Substitutions in a minibinder against a DUF5678 domain-containing protein

The target is a DUF5678 domain-containing protein from Chloroflexota.

Target sequence: MGLQKIQAETVITLQTDLTQDLKKLAACQRVPPDEIVTIALRRYMRQLQEQKIQKEAKSFRAMHTELVKQYQGQVVAIHEGQVVDHDEDFTALHRRVRKRFGHTAVLLRRVGPDPERVLTFRSPRFERGGA

Starting binder sequence: NSPGEVVEIFEVNVPKDVSKLIVKRVIGVPNGYVRVYIEVTRKNGVIKSVVQHIYFYDKDDIALDVQDIRLL

Folding the sequences together gives this model.
């Protein structure tokens, strides 16, 4: 009897009706059921991160006057509406934030004179509706 | 340093019978990537708004920042 404990997997139980629907969809789409779950879960997790970053960005804009007084020129890390760390060096801050927060999205933004980030981006061309 | 500056030009065609369209693109940059969503809203046959949502990601797929740009 070895010390073989495999800790590589998380077990998740799905409702029976959902599992049946998943199997039907997988057959219809001609893909394995676990692939469908993986894609759907990754998409949902991305949506949650983007929602969180929007909230933190709103907090950044709301605090911007105070951030300029204290951190102008520095990068700030904002989590749950609070500055949790800062640094002049983005790479150093990013490393600390990933180590401390793991896969939790934390806003990393340099504090400049404008509360919005300034980017150069050329406008897309699009078909306009009728006059 | 902030996430890298993104400069891209791309064409968005909005079908006349669509009142809302979201176009997604993923653009690789040094040390990560960006996801760009172009949200176009049409009302009464006229395009009323065009908004870009630019999300900055690191190589571990963690969102770092966002910029929303109103084009119209």
């Amino acid at each position: 009897m070895g010390l073989q404990k495999i800790q590589a997997e998380t077990v998740i139980t799905l409702q029976t009706d959902l599992t049946q629907d998943l199997k039907k969809l997988a057959a219809c789409q001609r893909v394995p059921p676990d692939e469908i779950v993986t894609i759907a879960l990754r998409r949902y997790m991305r949506q949650l991160q983007e929602q969180k970053i929007q909230k933190e960005a709103k907090s950044f804009r709301a605090m911007h006057t105070e951030l300029v007084k204290q951190y102008q020129g520095q990068v700030v890390a904002i989590h749950e509406g609070q500055v949790v760390d800062h640094d002049e060096d983005f790479t150093a801050l990013h490393r600390r934030v990933r180590k401390r927060f793991g896969h939790t999205a934390v806003l990393l933004r340099r504090v400049g004179p404008d509360p919005e980030r300034v980017l150069t981006f050329r406008s897309p061309r699009f078909e306009r509706g009728g006059a | 340093n902030s996430p890298g500056e993104v400069v891209e030009i791309f064409e968005v065609n909005v079908p006349k019978d669509v009142s809302k369209l979201i176009v997604k693109r993923v653009i690789g940059v040094p040390n990560g990537y960006v996801r760009v969503y172009i949200e176009v809203t049409r009302k009464n046959g006229v395009i009323k708004s065009v908004v870009q949502h630019i999300y900055f990601y690191d190589k571990d797929d963690i969102a770092l920042d966002v910029q929303d740009i109103r084009l119209l």

Every structure and every effect on binding described here comes from a computer model, and none has been measured.

What does S2F do in the binder's opening loop? Prediction: no appreciable change, so the starting design remains the incumbent, the best so far. Ser2 only grazes the target's Arg117, whereas phenylalanine lies against it. Meanwhile the binder's Ile47 loses contact with the target's Phe126, which may cancel any benefit.

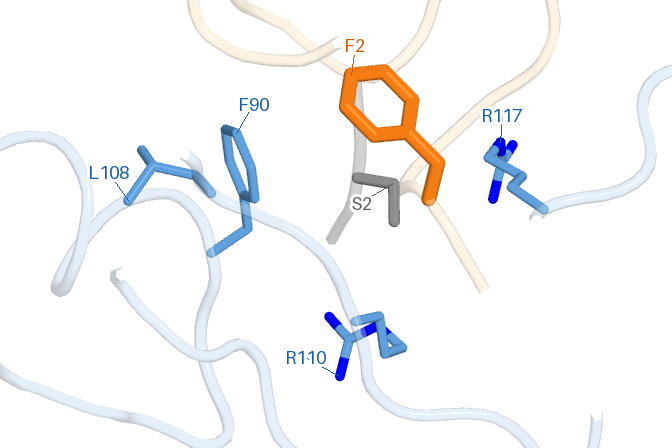
Close-up of S2F with target Phe90, Leu108, Arg110 and Arg117, showing the old side chain in gray, the new one in orange and target residues in blue. Throughout, dashed lines are the polar contacts of just the one model drawn; a bond that most other predictions lack is treated as absent in the text.

How does Y57F + D58R fare, where the third strand runs into a loop? Prediction: a large loss. In the incumbent, Tyr57 rests against the target's Arg46 and hydrogen-bonds to its Glu50, while Asp58 hydrogen-bonds to target His94 and forms a salt bridge with Arg98. The candidate removes the tyrosine hydroxyl and reverses the aspartate's charge, and the model cannot place it reliably. Either substitution could be responsible.

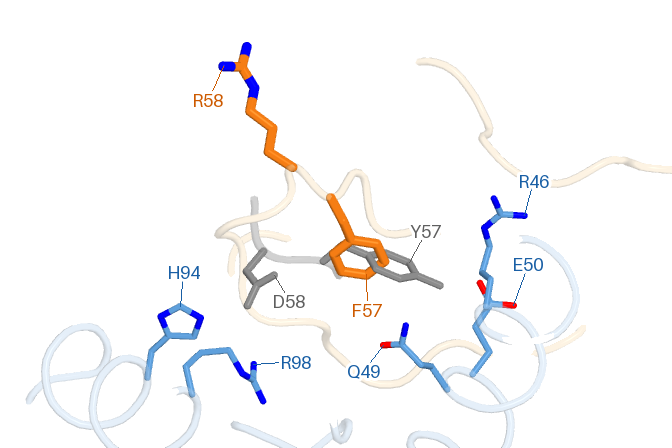
Y57F + D58R laid onto the incumbent's pose, with target Arg46, Glu50, His94 and Arg98.

What about V6F + I47R, in the first and third strands? Prediction: this candidate is expected to be a much weaker binder. Val6 and Ile47 make nonpolar contacts with the target's Phe121 and Phe126, respectively. No dependable complex emerges after the change. Extra bulk at one site or a charge at the other may be the cause.

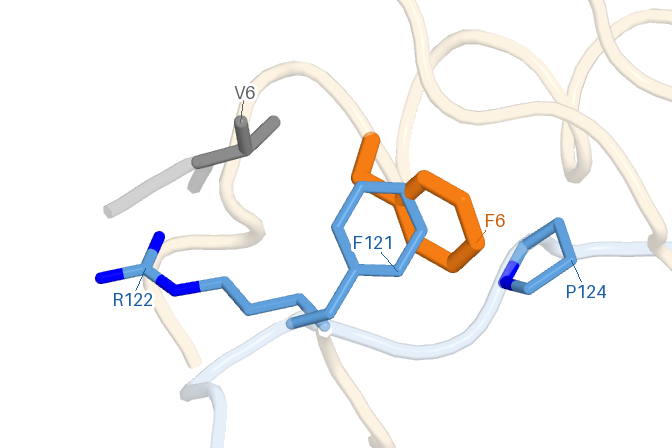
V6F laid onto the incumbent's pose, with target Phe121, Arg122 and Pro124.

What follows from E11R, a charge reversal in the first strand? Prediction: the effect is about neutral, and the incumbent stays. Glu11 forms a salt bridge with the target's Arg125, while arginine finds no lasting partner. The binder shifts, also giving up contacts with target Arg122 and Phe126 and a backbone hydrogen bond to Arg125. These contacts near the target's tail therefore seem dispensable.

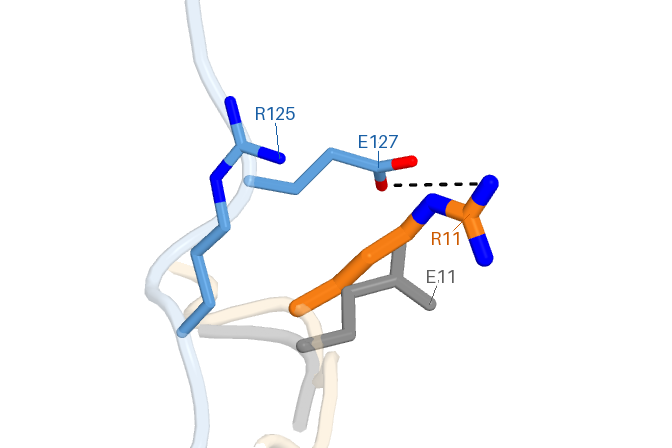
E11R with target Arg125 and Glu127.

How does the loop substitution G45E turn out? Prediction: it is computed to be strongly unfavorable. Gly45 just brushes the target's Gly129, and glutamate makes no persistent contact. The binder moves, gaining backbone hydrogen bonds from its Asp68 to target Arg117 and Leu119 but losing Arg122 and Arg125. The contacts do not readily explain the loss; perhaps the loop needs glycine's flexibility.

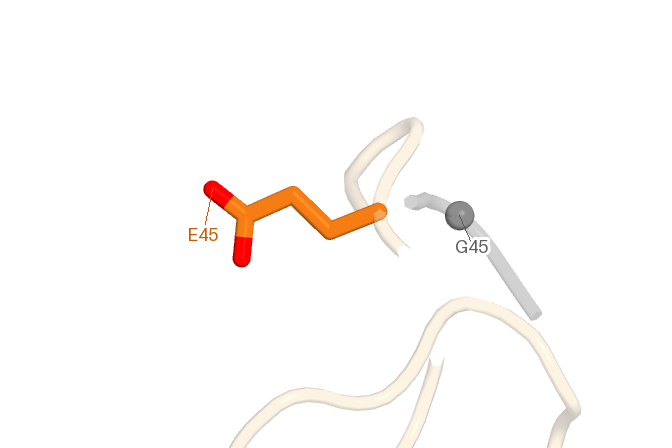
G45E with the old binder laid onto the new pose and no target residue close enough to draw.

What happens with Y57R + D68R, in the third and fourth strands? Prediction: the candidate is far less likely to bind, by the model, which finds no convincing arrangement for it. The substitutions remove both the tyrosine that engages target Arg46 and Glu50 and the aspartate that hydrogen-bonds to target Gln54. Their separate effects cannot be read from this pair.

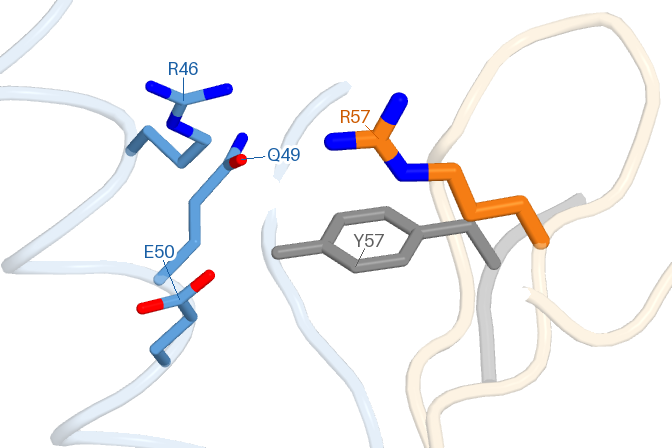
Y57R, from the candidate Y57R + D68R, with target Arg46, Gln49 and Glu50.

And Y57R by itself? Prediction: a large loss, again with no reliable placement. This substitution is thus damaging without D68R. Arginine could in principle pair with the target's Glu50, but it also brings positive charge close to target Arg46. A neutral ring with a hydroxyl probably suits these oppositely charged neighbors better.

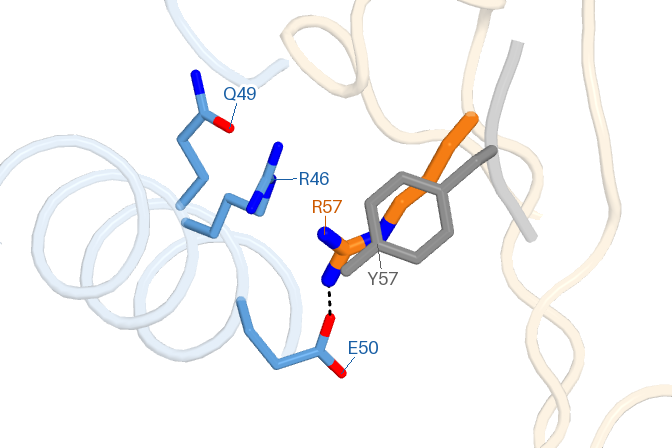
Y57R alone, with target Arg46, Gln49 and Glu50.

What does R35E + Y57R do, in the second and third strands? Prediction: the effect is strongly negative. Arg35 sits near the like-charged target Arg46, and Glu35 turns that encounter into a salt bridge. Arg57 bridges to target Glu50 and hydrogen-bonds to Gln49, but is itself close to Arg46. Elsewhere, binder Tyr37 stops packing on Glu50, and Asp61 loses its backbone hydrogen bond to Gln49. The new charge pairs apparently cannot make up for the tyrosine.

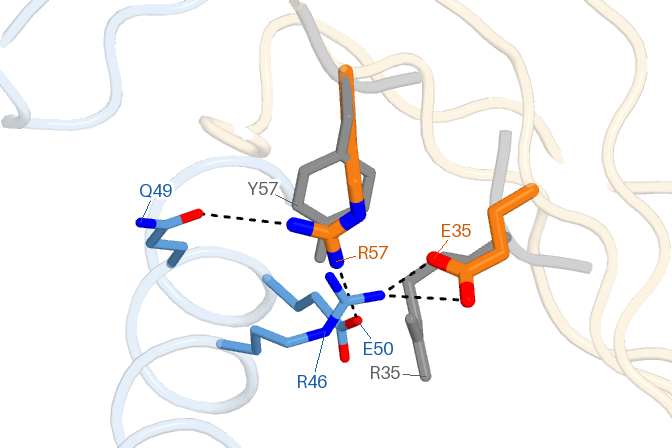
R35E + Y57R with target Arg46, Gln49 and Glu50.

How does E11R + Q67N fare, in the first and fourth strands? Prediction: a much weaker binder is expected, with no trustworthy pose. Gln67 hydrogen-bonds to the backbone of target Arg117 and lies against Arg117 and Leu119. Since E11R alone is neutral, suspicion falls on the shorter asparagine, which may not reach these partners, although a joint effect remains possible.

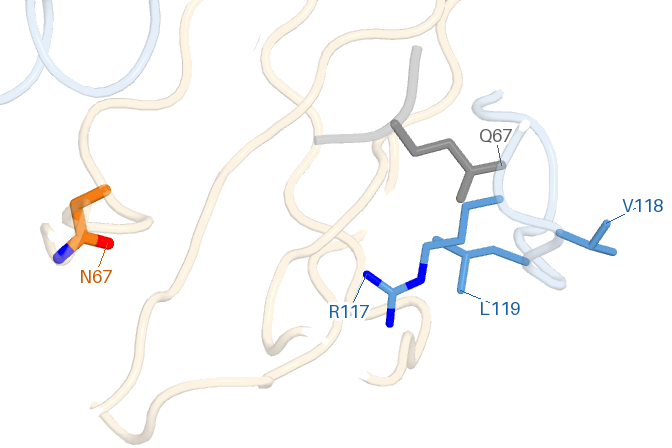
Q67N laid onto the incumbent's pose, with target Arg117, Val118 and Leu119.

What comes of N31D, in a binder loop? Prediction: a gain, making this candidate the incumbent. Neither asparagine nor aspartate holds a steady contact with the target, so the effect appears indirect. The binder repositions, bringing its Ile27 and Val29 onto the target's Phe90 and letting go of Arg122 and Arg125. Covering that aromatic ring may be worth more than the contacts surrendered. All later candidates carry Asp31.

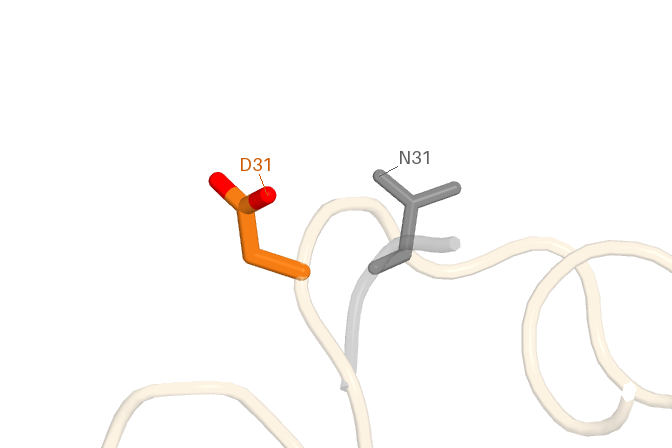
N31D, with no target residue close enough to draw.

What is the effect of D58R alone on this incumbent? Prediction: it is computed to be highly unfavorable, and the model settles on no clear complex. Aspartate's hydrogen bond to target His94 and salt bridge with Arg98 are forfeited. A long, positive side chain facing Arg98 would plausibly be repelled, which could also account for the result of Y57F + D58R.

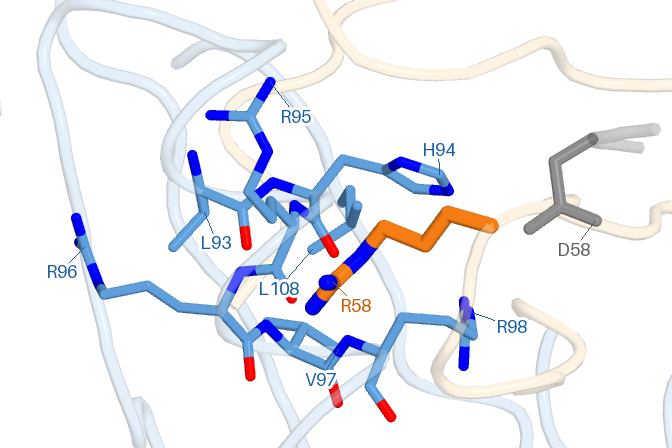
D58R laid onto the incumbent's pose, with nearby target residues including His94 and Arg98.

How about I22N, in the binder's helix? Prediction: essentially no change, and it is not carried forward. Ile22 has no regular partner, whereas asparagine touches the target's Phe121. Binder Gly28 gains a backbone hydrogen bond to target Thr91, and binder Arg25 pairs with target Glu116 while approaching the like-charged Arg109. Favorable and unfavorable additions may balance.

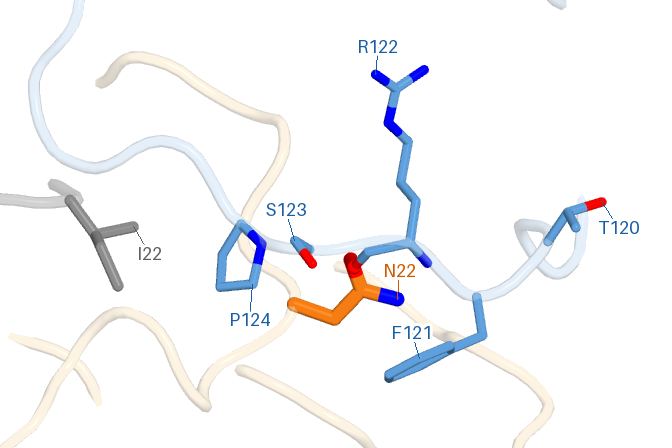
I22N with the old binder laid onto the new pose, beside target Phe121, Arg122 and Pro124.

What does I22T + V29Y bring, in the helix and a nearby loop? Prediction: a large loss. Thr22, like isoleucine, stays clear of the target. Tyr29 fails to keep valine's contact with target Phe90, and as the binder shifts, Ile27 leaves Phe90 too and Arg35 leaves target Arg46. Tyrosine may be too bulky here, though it is not tested alone.

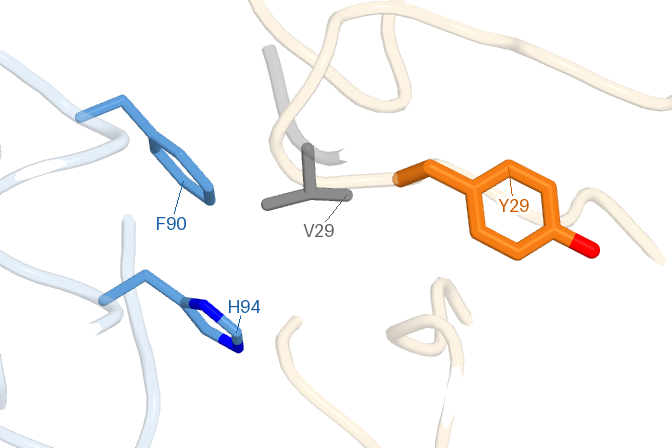
V29Y with target Phe90 and His94.

How does L64S perform in the fourth strand? Prediction: the candidate is much less likely to bind, by the model. Leu64 packs against target His94 and makes a backbone hydrogen bond with target Leu108. Serine keeps that bond and touches Leu108, but no longer reaches His94. The binder moves, and its Ile27 and Val29 come off Phe90. Backbone pairing seems insufficient without a suitably sized nonpolar side chain.

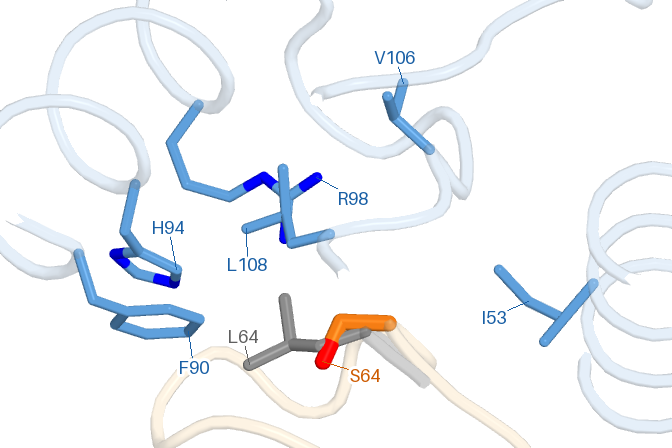
L64S with target Ile53, Phe90, His94 and Leu108.

What happens with Y55S, in the third strand? Prediction: the effect is negative. Tyr55 spans target Glu50 and Gln54, hydrogen-bonding to the latter. Serine engages only Glu50, and in the shifted pose binder Tyr37 loses Glu50 and binder Asp68 loses its hydrogen bond to Gln54. The ring seems to support a wider network along this target helix.

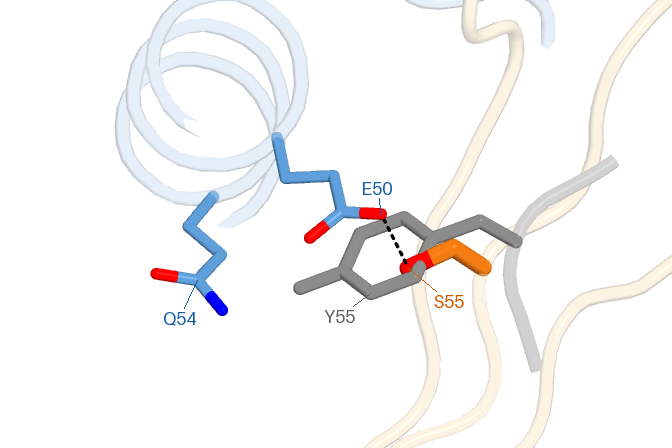
Y55S with target Glu50 and Gln54.

What about L64E? Prediction: a large loss, with no credible pose. Glutamate puts a charge where leucine sits beside target His94 and Leu108. Shielding a carboxylate from water is costly, and the result agrees with L64S in suggesting a preference for nonpolar side chains.

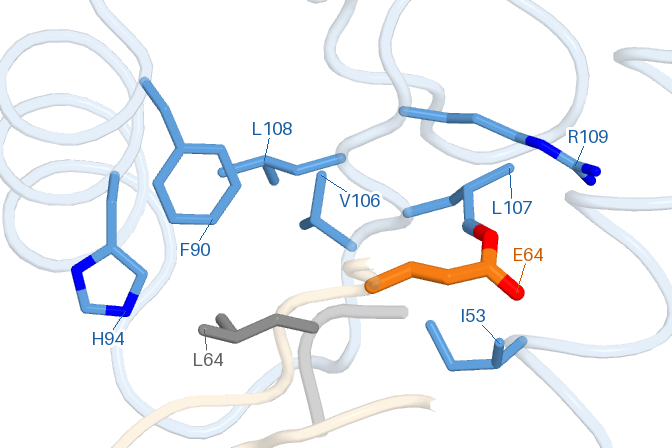
L64E with target Ile53, Phe90, His94 and Leu108.

How does L64M + L71A fare, both in the fourth strand? Prediction: a weaker binder is expected. Methionine keeps the backbone bond to target Leu108 and packs against Leu108 and Phe90 instead of His94. Ala71 touches target Phe121, where leucine had no stable contact. However, the binder shifts and its Ile27 and Val29 lose Phe90. Leucine's branched shape may matter at position 64, but L71A could share the blame.

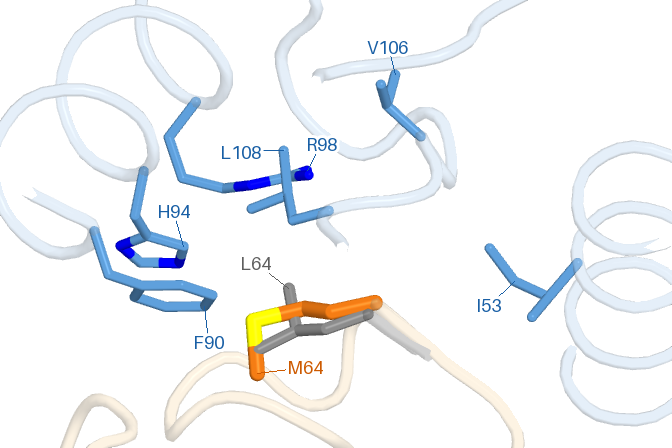
L64M with target Ile53, Phe90, His94 and Leu108.

What does D58I do? Prediction: it is computed to be very unfavorable, and the binder cannot be placed with confidence. Isoleucine is uncharged, but its side chain can neither hydrogen-bond to target His94 nor pair with Arg98. Taken with D58R, this suggests that the aspartate's own interactions matter, beyond simply avoiding repulsion.

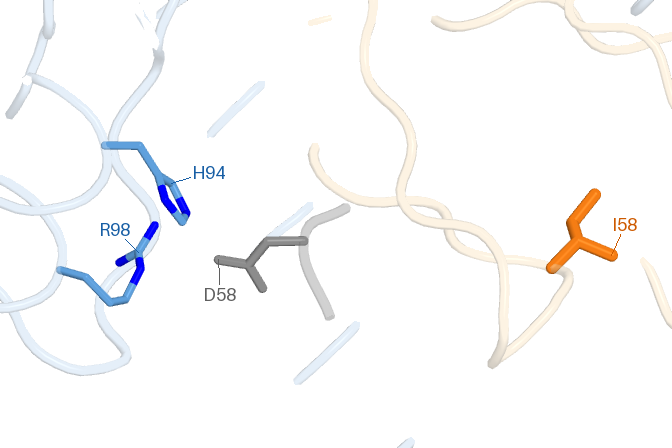
D58I laid onto the incumbent's pose, with target His94 and Arg98.

What results from I22Y + Q67H, in the helix and the fourth strand? Prediction: a gain, and the candidate becomes the incumbent. Tyr22 reaches the target's Pro124, where isoleucine made no lasting contact. In the preceding incumbent, Gln67 only skims target Glu116 and Leu119, whereas histidine packs against Arg117 and Leu119. Binder Ala63 also settles against target Gln49. Both rings plausibly improve surface fit, but neither can be credited separately.

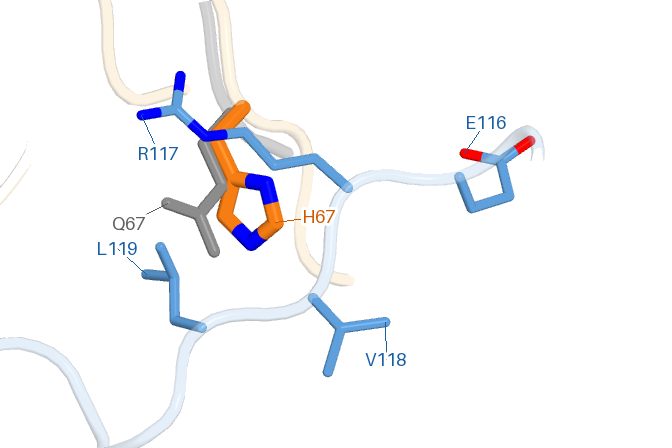
Q67H with target Glu116, Arg117, Val118 and Leu119.

The best design overall carries I22Y + N31D + Q67H. It has a confidently modelled interface and is expected to be a much stronger binder than the start.

Final binder sequence: NSPGEVVEIFEVNVPKDVSKLYVKRVIGVPDGYVRVYIEVTRKNGVIKSVVQHIYFYDKDDIALDVHDIRLL

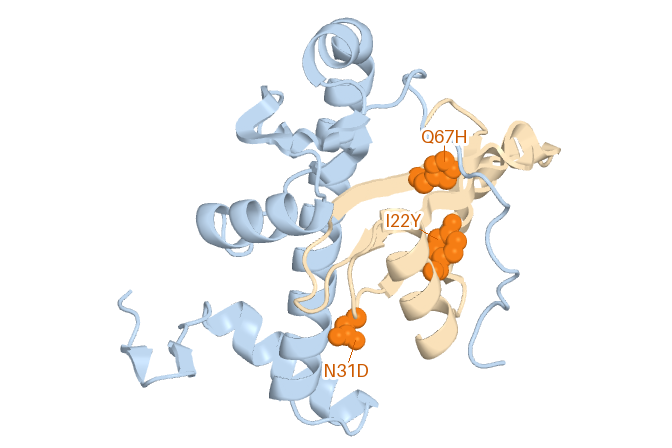
The whole final complex, with the target pale blue, the binder pale orange and side chains that differ from the start as orange spheres.

The predictions favor a binder whose fourth strand pairs with the target's backbone at Leu108, with leucine at binder position 64 and Asp65 bridging to target Arg109 and Arg117. They favor aspartate at position 58, facing target His94 and Arg98, and tyrosines at 55 and 57, providing rings and hydrogen bonds along the target helix bearing Arg46, Glu50 and Gln54. Asp31 is favored, apparently by helping the nonpolar Ile27 and Val29 cover target Phe90. Tyr22 and His67, against target Pro124 and Arg117 respectively, are supported as a pair.

The predictions argue against small polar or charged residues at binder position 64, arginine at 57, arginine or isoleucine at 58, serine at 55 and glutamate at 45. Less certainly, they discourage a bulky ring at 29 and a shortened side chain at 67. The salt bridge to target Arg125 appears optional, and new charge pairs are a poor trade for Tyr57.